The surface this binder covers belongs to an antibiotic biosynthesis monooxygenase from Sphingomonadales. Part of it is helical, with aromatic and aliphatic side chains lying among charged ones, and part is made of strands rich in arginine and acidic residues.

The target sequence is: MLATFFEWRIRPGRETQFREGWDAMTRLLLKENSHGSALFTNEAGHFCAFARWPDRAARDAAFAALAGTEIAAGPYDAMRDAMEREVQRMDLDLVSDLWCPPAPDPVNGRTP

The starting design, a helical minibinder of 74 residues, is: NNYSAATLRIIIKTIMQIRFLLMFGYAEGLKGIPGVTPEDIEYLSSAANSKKMLDKLDKELEKAEKELAEAEAQ

Here is the predicted structure of the unmutated complex.
Amino acid sequence: MLATFFEWRIRPGRETQFREGWDAMTRLLLKENSHGSALFTNEAGHFCAFARWPDRAARDAAFAALAGTEIAAGPYDAMRDAMEREVQRMDLDLVSDLWCPPAPDPVNGRTP
Amino acid sequence: NNYSAATLRIIIKTIMQIRFLLMFGYAEGLKGIPGVTPEDIEYLSSAANSKKMLDKLDKELEKAEKELAEAEAQ
């Protein structure tokens, strides 16, 4: 299993625009064999993403399948227009997986 | 200079494909794009080179989109 870590500095005031584009892009990638992703902030206020894939070939195929498509153009533009710069990126090979997501809340008991 | 609207649409799509892959740092995905050589892919695997090309492609896309609008407005 491969993970890719991204860190982006976002143009001030464009954080919601970036997150919405990132969400839409991530949903498209889930249809292209992604194992999902999560978006975080760090102490510097940068957005950080942790995206998981079966392997490098699957990731590369997913991005190739979406590249230049009409359905990905909006999410791409939203992210790129909101992005000040990429701070860092690294590919990570899975060594141990003890990730345990929280149990789903009941629909009526879910808090925002 | 004298590109048809159909040719401009292909150019725009190619630019959009390349800039998409460069934004996410997956230069290897360029293998299937006509005119992209293995040497281009190796060059663009550098983050600094990818950033330079990405900035250039943003400008080229804007120019190509203006030309398409003009060609379609005839």

On the target, the helices contribute M25, F63, L66, Y76, D77, M79 and R80, a loop supplies A67 and G68, and the strands carry F6, R85, E86, R89 and D91. Every structure and binding outcome here is predicted by computation, not measured. Each mutant is made from the current lead and compared with it, beginning with the starting design.

What happens when F20→R and L21→Q are made together in the binder's first helix? Predicted binding is far weaker. Binder F20 originally rests against target M25, F63, L66, A67 and Y76, and its neighbour L21 against target F63 and A67. With the polar replacements, the model cannot place the binder reliably. Burying a charge and an amide on this greasy patch is probably costly, though their shares of the damage cannot be separated.

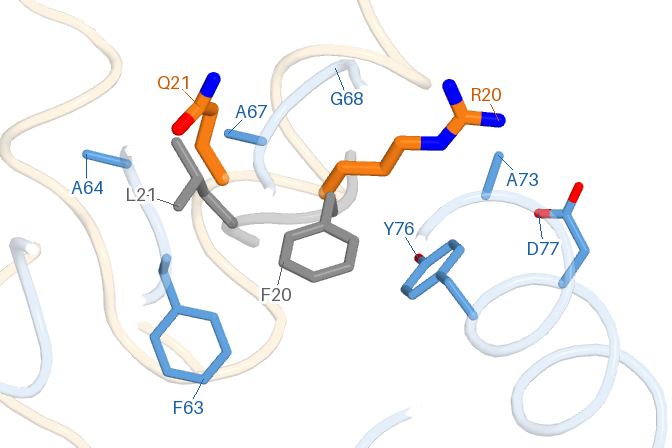
F20→R and L21→Q near target F63, A67 and Y76, with old side chains in gray, new ones in orange and target residues in blue. Dashes in these pictures mark polar contacts in a single prediction; the discussion ignores those that don't recur across predictions.

How does the binder respond to F24→Y, which adds a single hydroxyl? This mutant underperforms in silico. The phenylalanine sits among target F6, M25, F63 and M79, its backbone hydrogen-bonded to target R89, while the tyrosine version has no dependable docking arrangement. Such nonpolar surroundings may offer the hydroxyl neither room nor a partner to replace water.

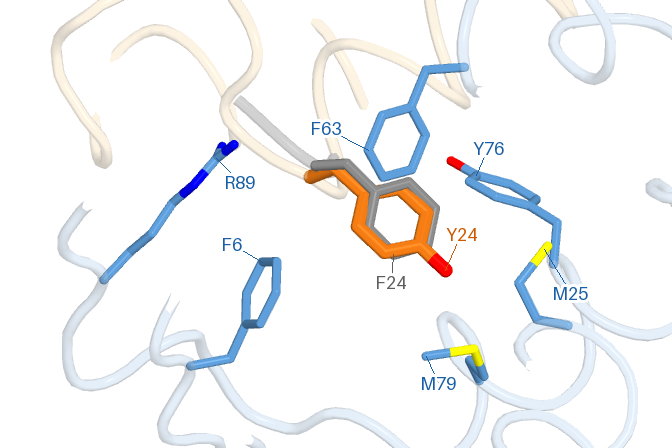
F24→Y among target F6, M25, F63 and M79.

What about R19→Y, an aromatic ring for a positive charge in the same helix? By the model, the mutant is much less likely to bind. The arginine forms a salt bridge with target D77 and meets target Y76 through both packing and a backbone hydrogen bond. Tyrosine cannot supply the charge pair, a plausible cause, although its complex is too uncertain to inspect. The starting design remains the current lead.

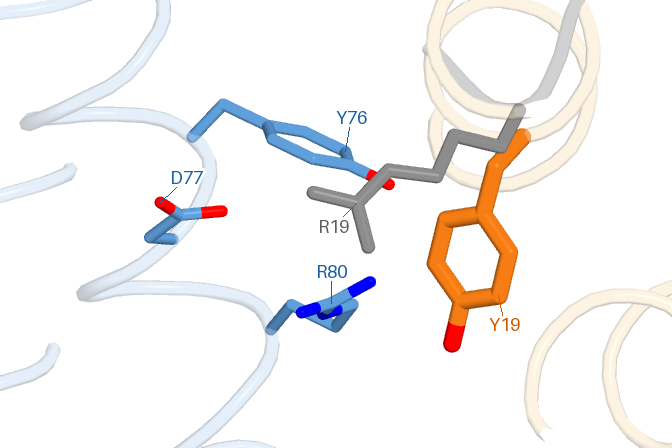
R19→Y beside target Y76, D77 and R80.

And if S50→R puts an arginine on the binder's third helix? Predicted binding becomes far stronger. The serine has no consistent contact with the target, whereas the arginine forms a salt bridge with target E86 and lies against target R89. Two positive charges now sit close together, but the pairing and added packing appear to outweigh the repulsion. S50→R is carried forward in the current lead.

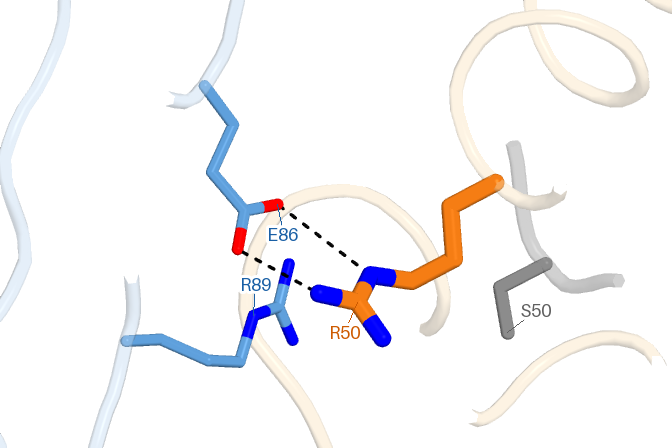
S50→R with target E86 and R89.

What does A71→V do, near the end of that helix? The mutant performs about the same in silico. Neither alanine nor valine keeps up any contact with the target, so the extra nonpolar bulk presumably has nothing to act on. The mutation is not kept.

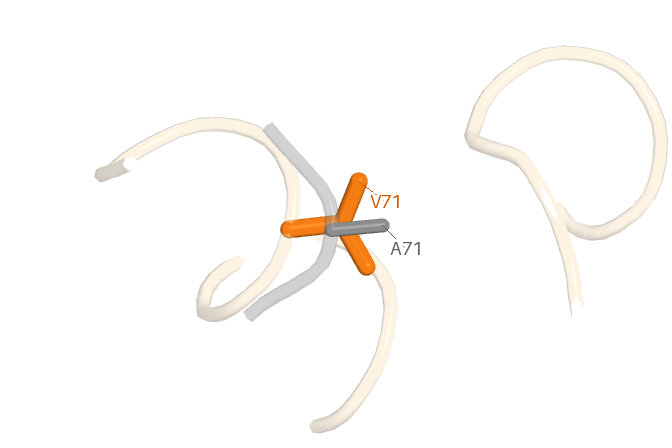
A71→V, with no target residue close enough to be drawn.

How does the third helix fare with D55→T? Predicted binding weakens. The aspartate makes a salt bridge with target R80, which the neutral threonine only grazes. Giving up negative charge near that arginine is the likely cost, and the current lead retains its aspartate.

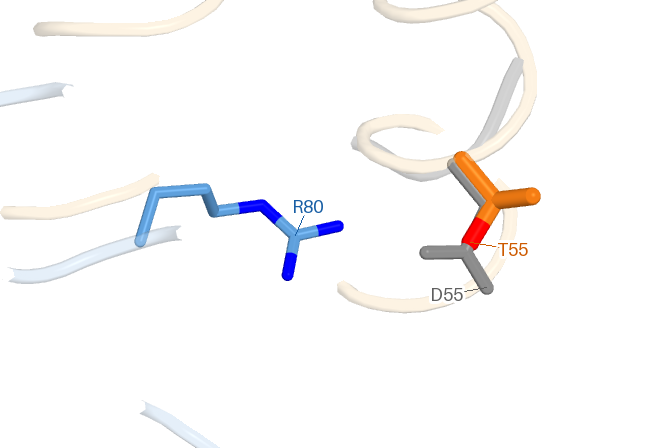
D55→T next to target R80.

What follows from F20→L, one hydrophobic side chain for another? The mutant underperforms by a wide margin in silico. Leucine still meets target F63, L66 and A67 but no longer reaches target M25. Other contacts go too, including binder L21 against target A67 and the backbone hydrogen bond between binder R19 and target Y76. Being greasy seems insufficient here, and the reach of the ring may help seat the whole helix.

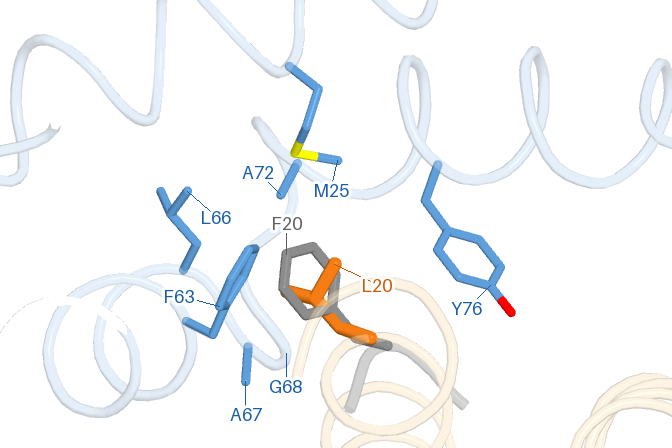
F20→L among target M25, F63, L66 and A67.

Where does the pair R19→A and A47→P leave the binder? It is less likely to bind, by the model. Alanine loses the salt bridge to target D77 and only brushes target Y76, while binder position 47 stays at the fringe, near target E86. The result fits the earlier suggestion that binder R19 matters, but proline can also disturb a helix, so neither mutation takes the blame alone.

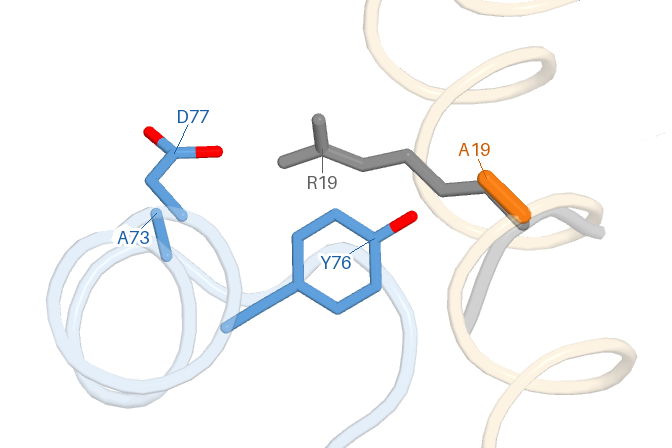
R19→A near target A73, Y76 and D77.

Suppose M23→W places a tryptophan in the first helix: what then? Predicted binding is weaker. Both side chains lie against target Y76, M79, R80 and M83, but the backbone hydrogen bonds from binder positions 22 and 23 to target R89 disappear, and one forms from binder F24. Binder R19 also comes near the like charge of target R80. The rigid ring may force adjustments that flexible methionine avoids.

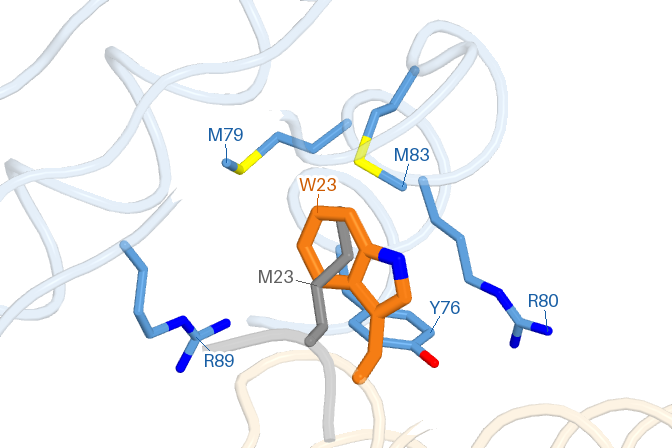
M23→W among target Y76, M79, R80 and M83.

What is the effect of two aspartates, introduced by M16→D and R50→D? The model rates this mutant far less likely to bind. In the current lead, binder M16 rests on target G68 and binder R50 pairs with target E86; after the mutations, no trustworthy placement emerges. An aspartate at binder position 50 could repel that glutamate, though the charge at position 16 may contribute as well.

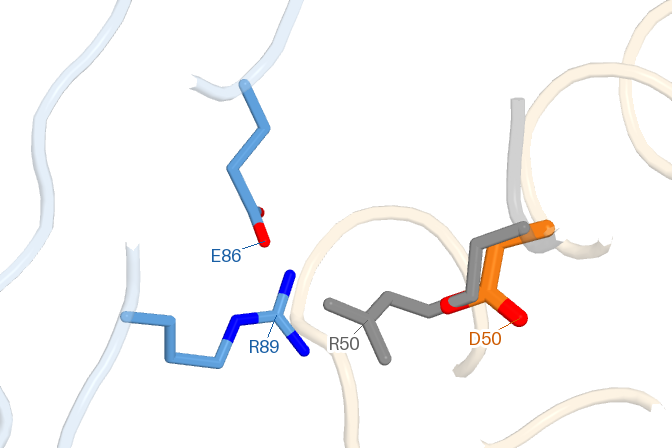
R50→D with target E86 and R89.

How about two tyrosines in the third helix, K51→Y and L54→Y? Together they underperform in silico. Binder K51 hardly reaches target E84, whereas its replacement hydrogen-bonds to that residue's backbone and leans on target E84 and R85. Binder Y54 keeps leucine's contact with target R80, adds target M83, and hydrogen-bonds to target E86 and R89. These gains do not explain the result. The cost may lie in the first helix, where binder L21 loses target F63 and binder F24 loses target Y76.

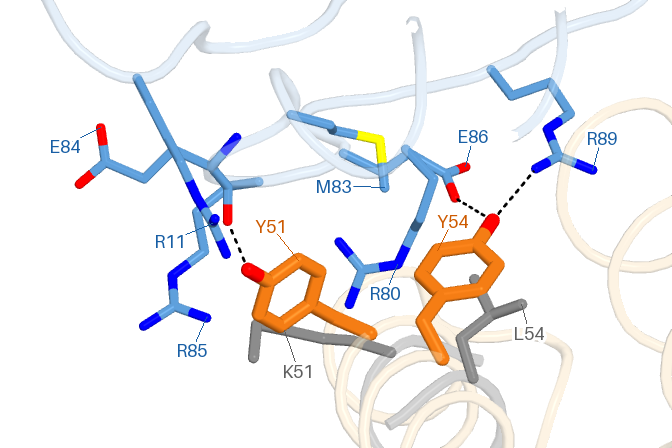
K51→Y and L54→Y near target R80, E84, R85 and E86.

What does the model make of F24→I? It predicts far weaker binding. In the current lead the ring nestles among target M25, F63, Y76 and M79, and with isoleucine the binder's position becomes uncertain. A shorter, branched side chain probably fills this space poorly. Taken with the tyrosine mutant, this suggests a preference for a flat and wholly nonpolar ring.

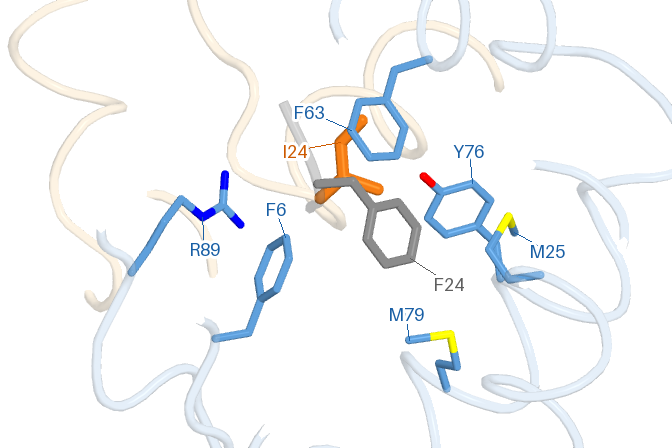
F24→I among target M25, F63, Y76 and M79.

How does glutamine compare with arginine in R50→Q? The mutant is less likely to bind, by the model. The salt bridge to target E86 is gone, and the packing against target R89 dwindles to a glancing touch. Since serine also trails arginine here, length combined with positive charge appears to be what counts.

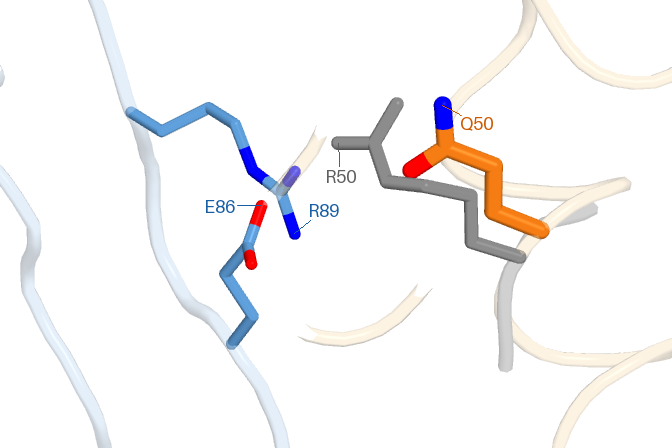
R50→Q with target E86 and R89.

What happens when Y26→G, in the loop after the first helix, is combined with D55→E? The pair outperforms the current lead in silico. The tyrosine lies against target R59 and D91 and hydrogen-bonds to the latter, while glycine merely skims target R89. Binder E55 keeps a negative charge near target R80 but loses the salt bridge. Hydrogen bonds involving backbone also shift: target R89 gains binder F24 as a partner in place of binder L22 and G25, binder K51 gains target E84, and binder R19 loses its bond to target Y76.

With so much lost, the contacts give no clear explanation. Glycine may let the loop settle more comfortably, but neither mutation is tested alone. Both join S50→R in the current lead.

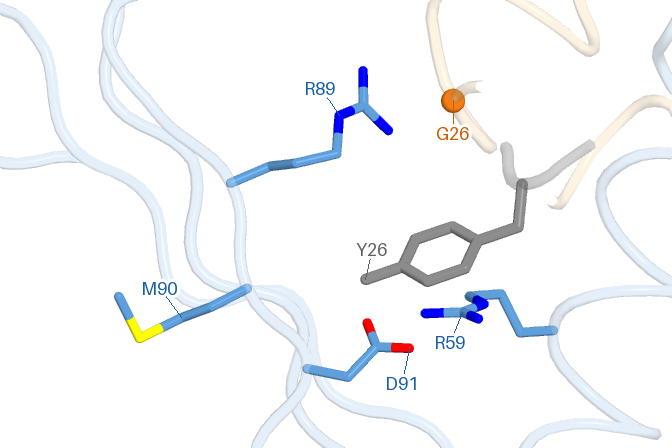
Y26→G near target R59, R89 and D91.

And a glycine in the third helix, by L54→G? Predicted binding is weaker. Leucine presses against target R80, while glycine offers it only a backbone hydrogen bond. That bond apparently does not repay the lost packing, and glycine's flexibility may also loosen the helix.

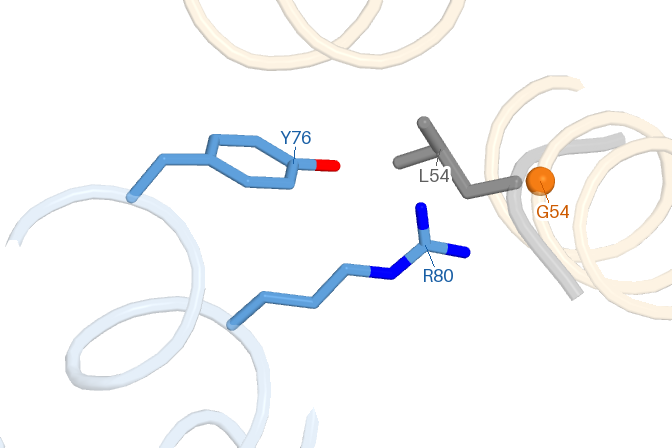
L54→G beside target Y76 and R80.

What comes of M16→Y, back in the first helix? Predicted binding is essentially unchanged. Methionine rests on target G68, tyrosine makes only faint contact there, and binder K13 stops packing against the same glycine. Packing on this part of the target loop seems to count for little. The current lead keeps methionine.

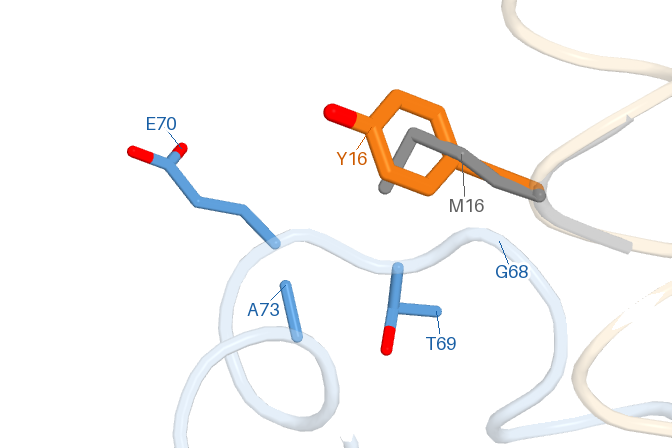
M16→Y near target G68, T69 and E70.

How do L22→E and G26→W fare together? They underperform heavily in silico. Both binder positions begin in marginal contact with target R89; the glutamate gains a backbone hydrogen bond to it, and the tryptophan stays marginal. Binder R19 regains its hydrogen bond to target Y76 but approaches the positive target R80. These changes hardly account for so large a drop. A bulky loop residue or the loss of a leucine might disturb the binder's own fold.

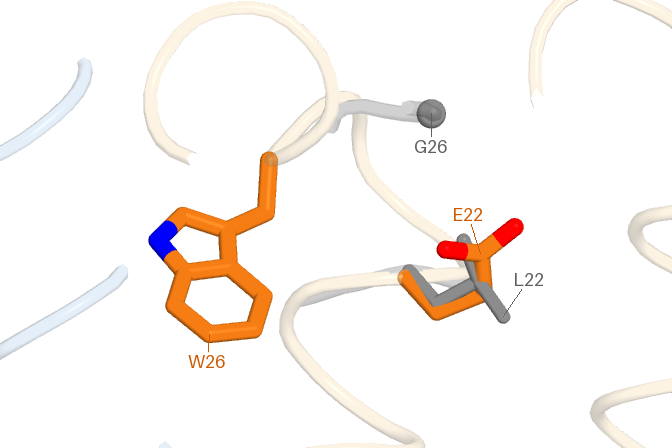
L22→E and G26→W, with the old binder laid onto the new pose and no target residue close enough to be drawn.

What does a short amide do in K51→N? This mutant is more likely to bind, by the model. Lysine hydrogen-bonds to the backbone of target E84, whereas asparagine bonds to the backbone of target E86 and fits against target R85 and E86. Target R89 gains packing from binder R50 and a backbone hydrogen bond from binder G25, although binder K13 and M23 each lose a hydrogen bond. Asparagine may let the third helix sit more snugly against the strand, and the mutation is kept.

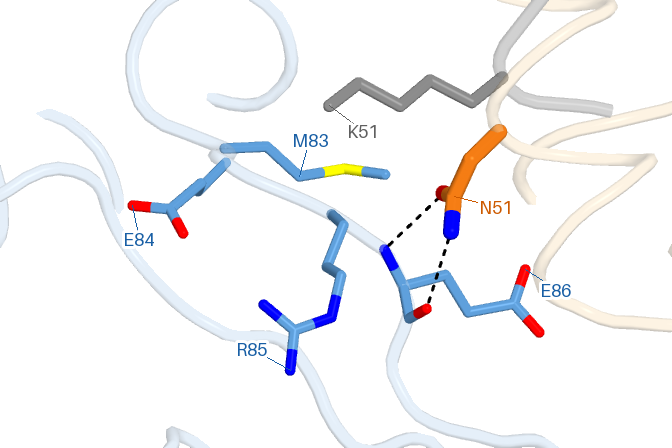
K51→N beside target E84, R85 and E86.

That mutant ranks best overall. It carries Y26→G, S50→R, K51→N and D55→E, and its predicted binding is far stronger than that of the starting design, with a confidently modelled interface.

Its sequence is: NNYSAATLRIIIKTIMQIRFLLMFGGAEGLKGIPGVTPEDIEYLSSAANRNKMLEKLDKELEKAEKELAEAEAQ

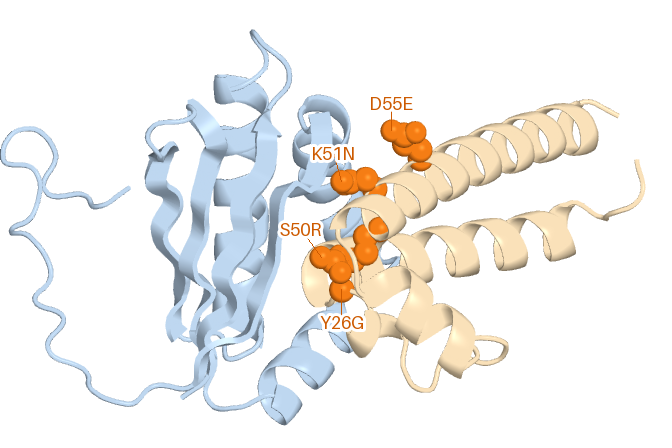
The whole final complex, with the target in pale blue, the binder in pale orange and side chains that differ from the start as orange spheres.

What, then, does this target want from a binder? The predictions favor a nonpolar helix face, made of binder F20, L21, M23 and F24, over the patch around target M25, F63, A67, Y76 and M79. Among the side chains tried, they prefer phenylalanine at binder positions 20 and 24 and flexible methionine at 23.

Around that core they favor complementary charges and a close fit: binder R19 for target D77, binder R50 for target E86, and a short amide at binder position 51 for the strand backbone. Target R80 is met by binder L54 and a salt bridge from binder D58, with an acidic residue preferred nearby at binder position 55. Glycine at binder position 26 is supported only in company with D55→E.

The predictions disfavor making the core polar, replacing its phenylalanines with aliphatic side chains, removing either of those binder arginines, and stripping the side chain from binder position 54. Added aromatic bulk brings no predicted gain in any mutant that carries it, even where it makes new contacts, so each added contact is best weighed against what the rest of the interface gives up.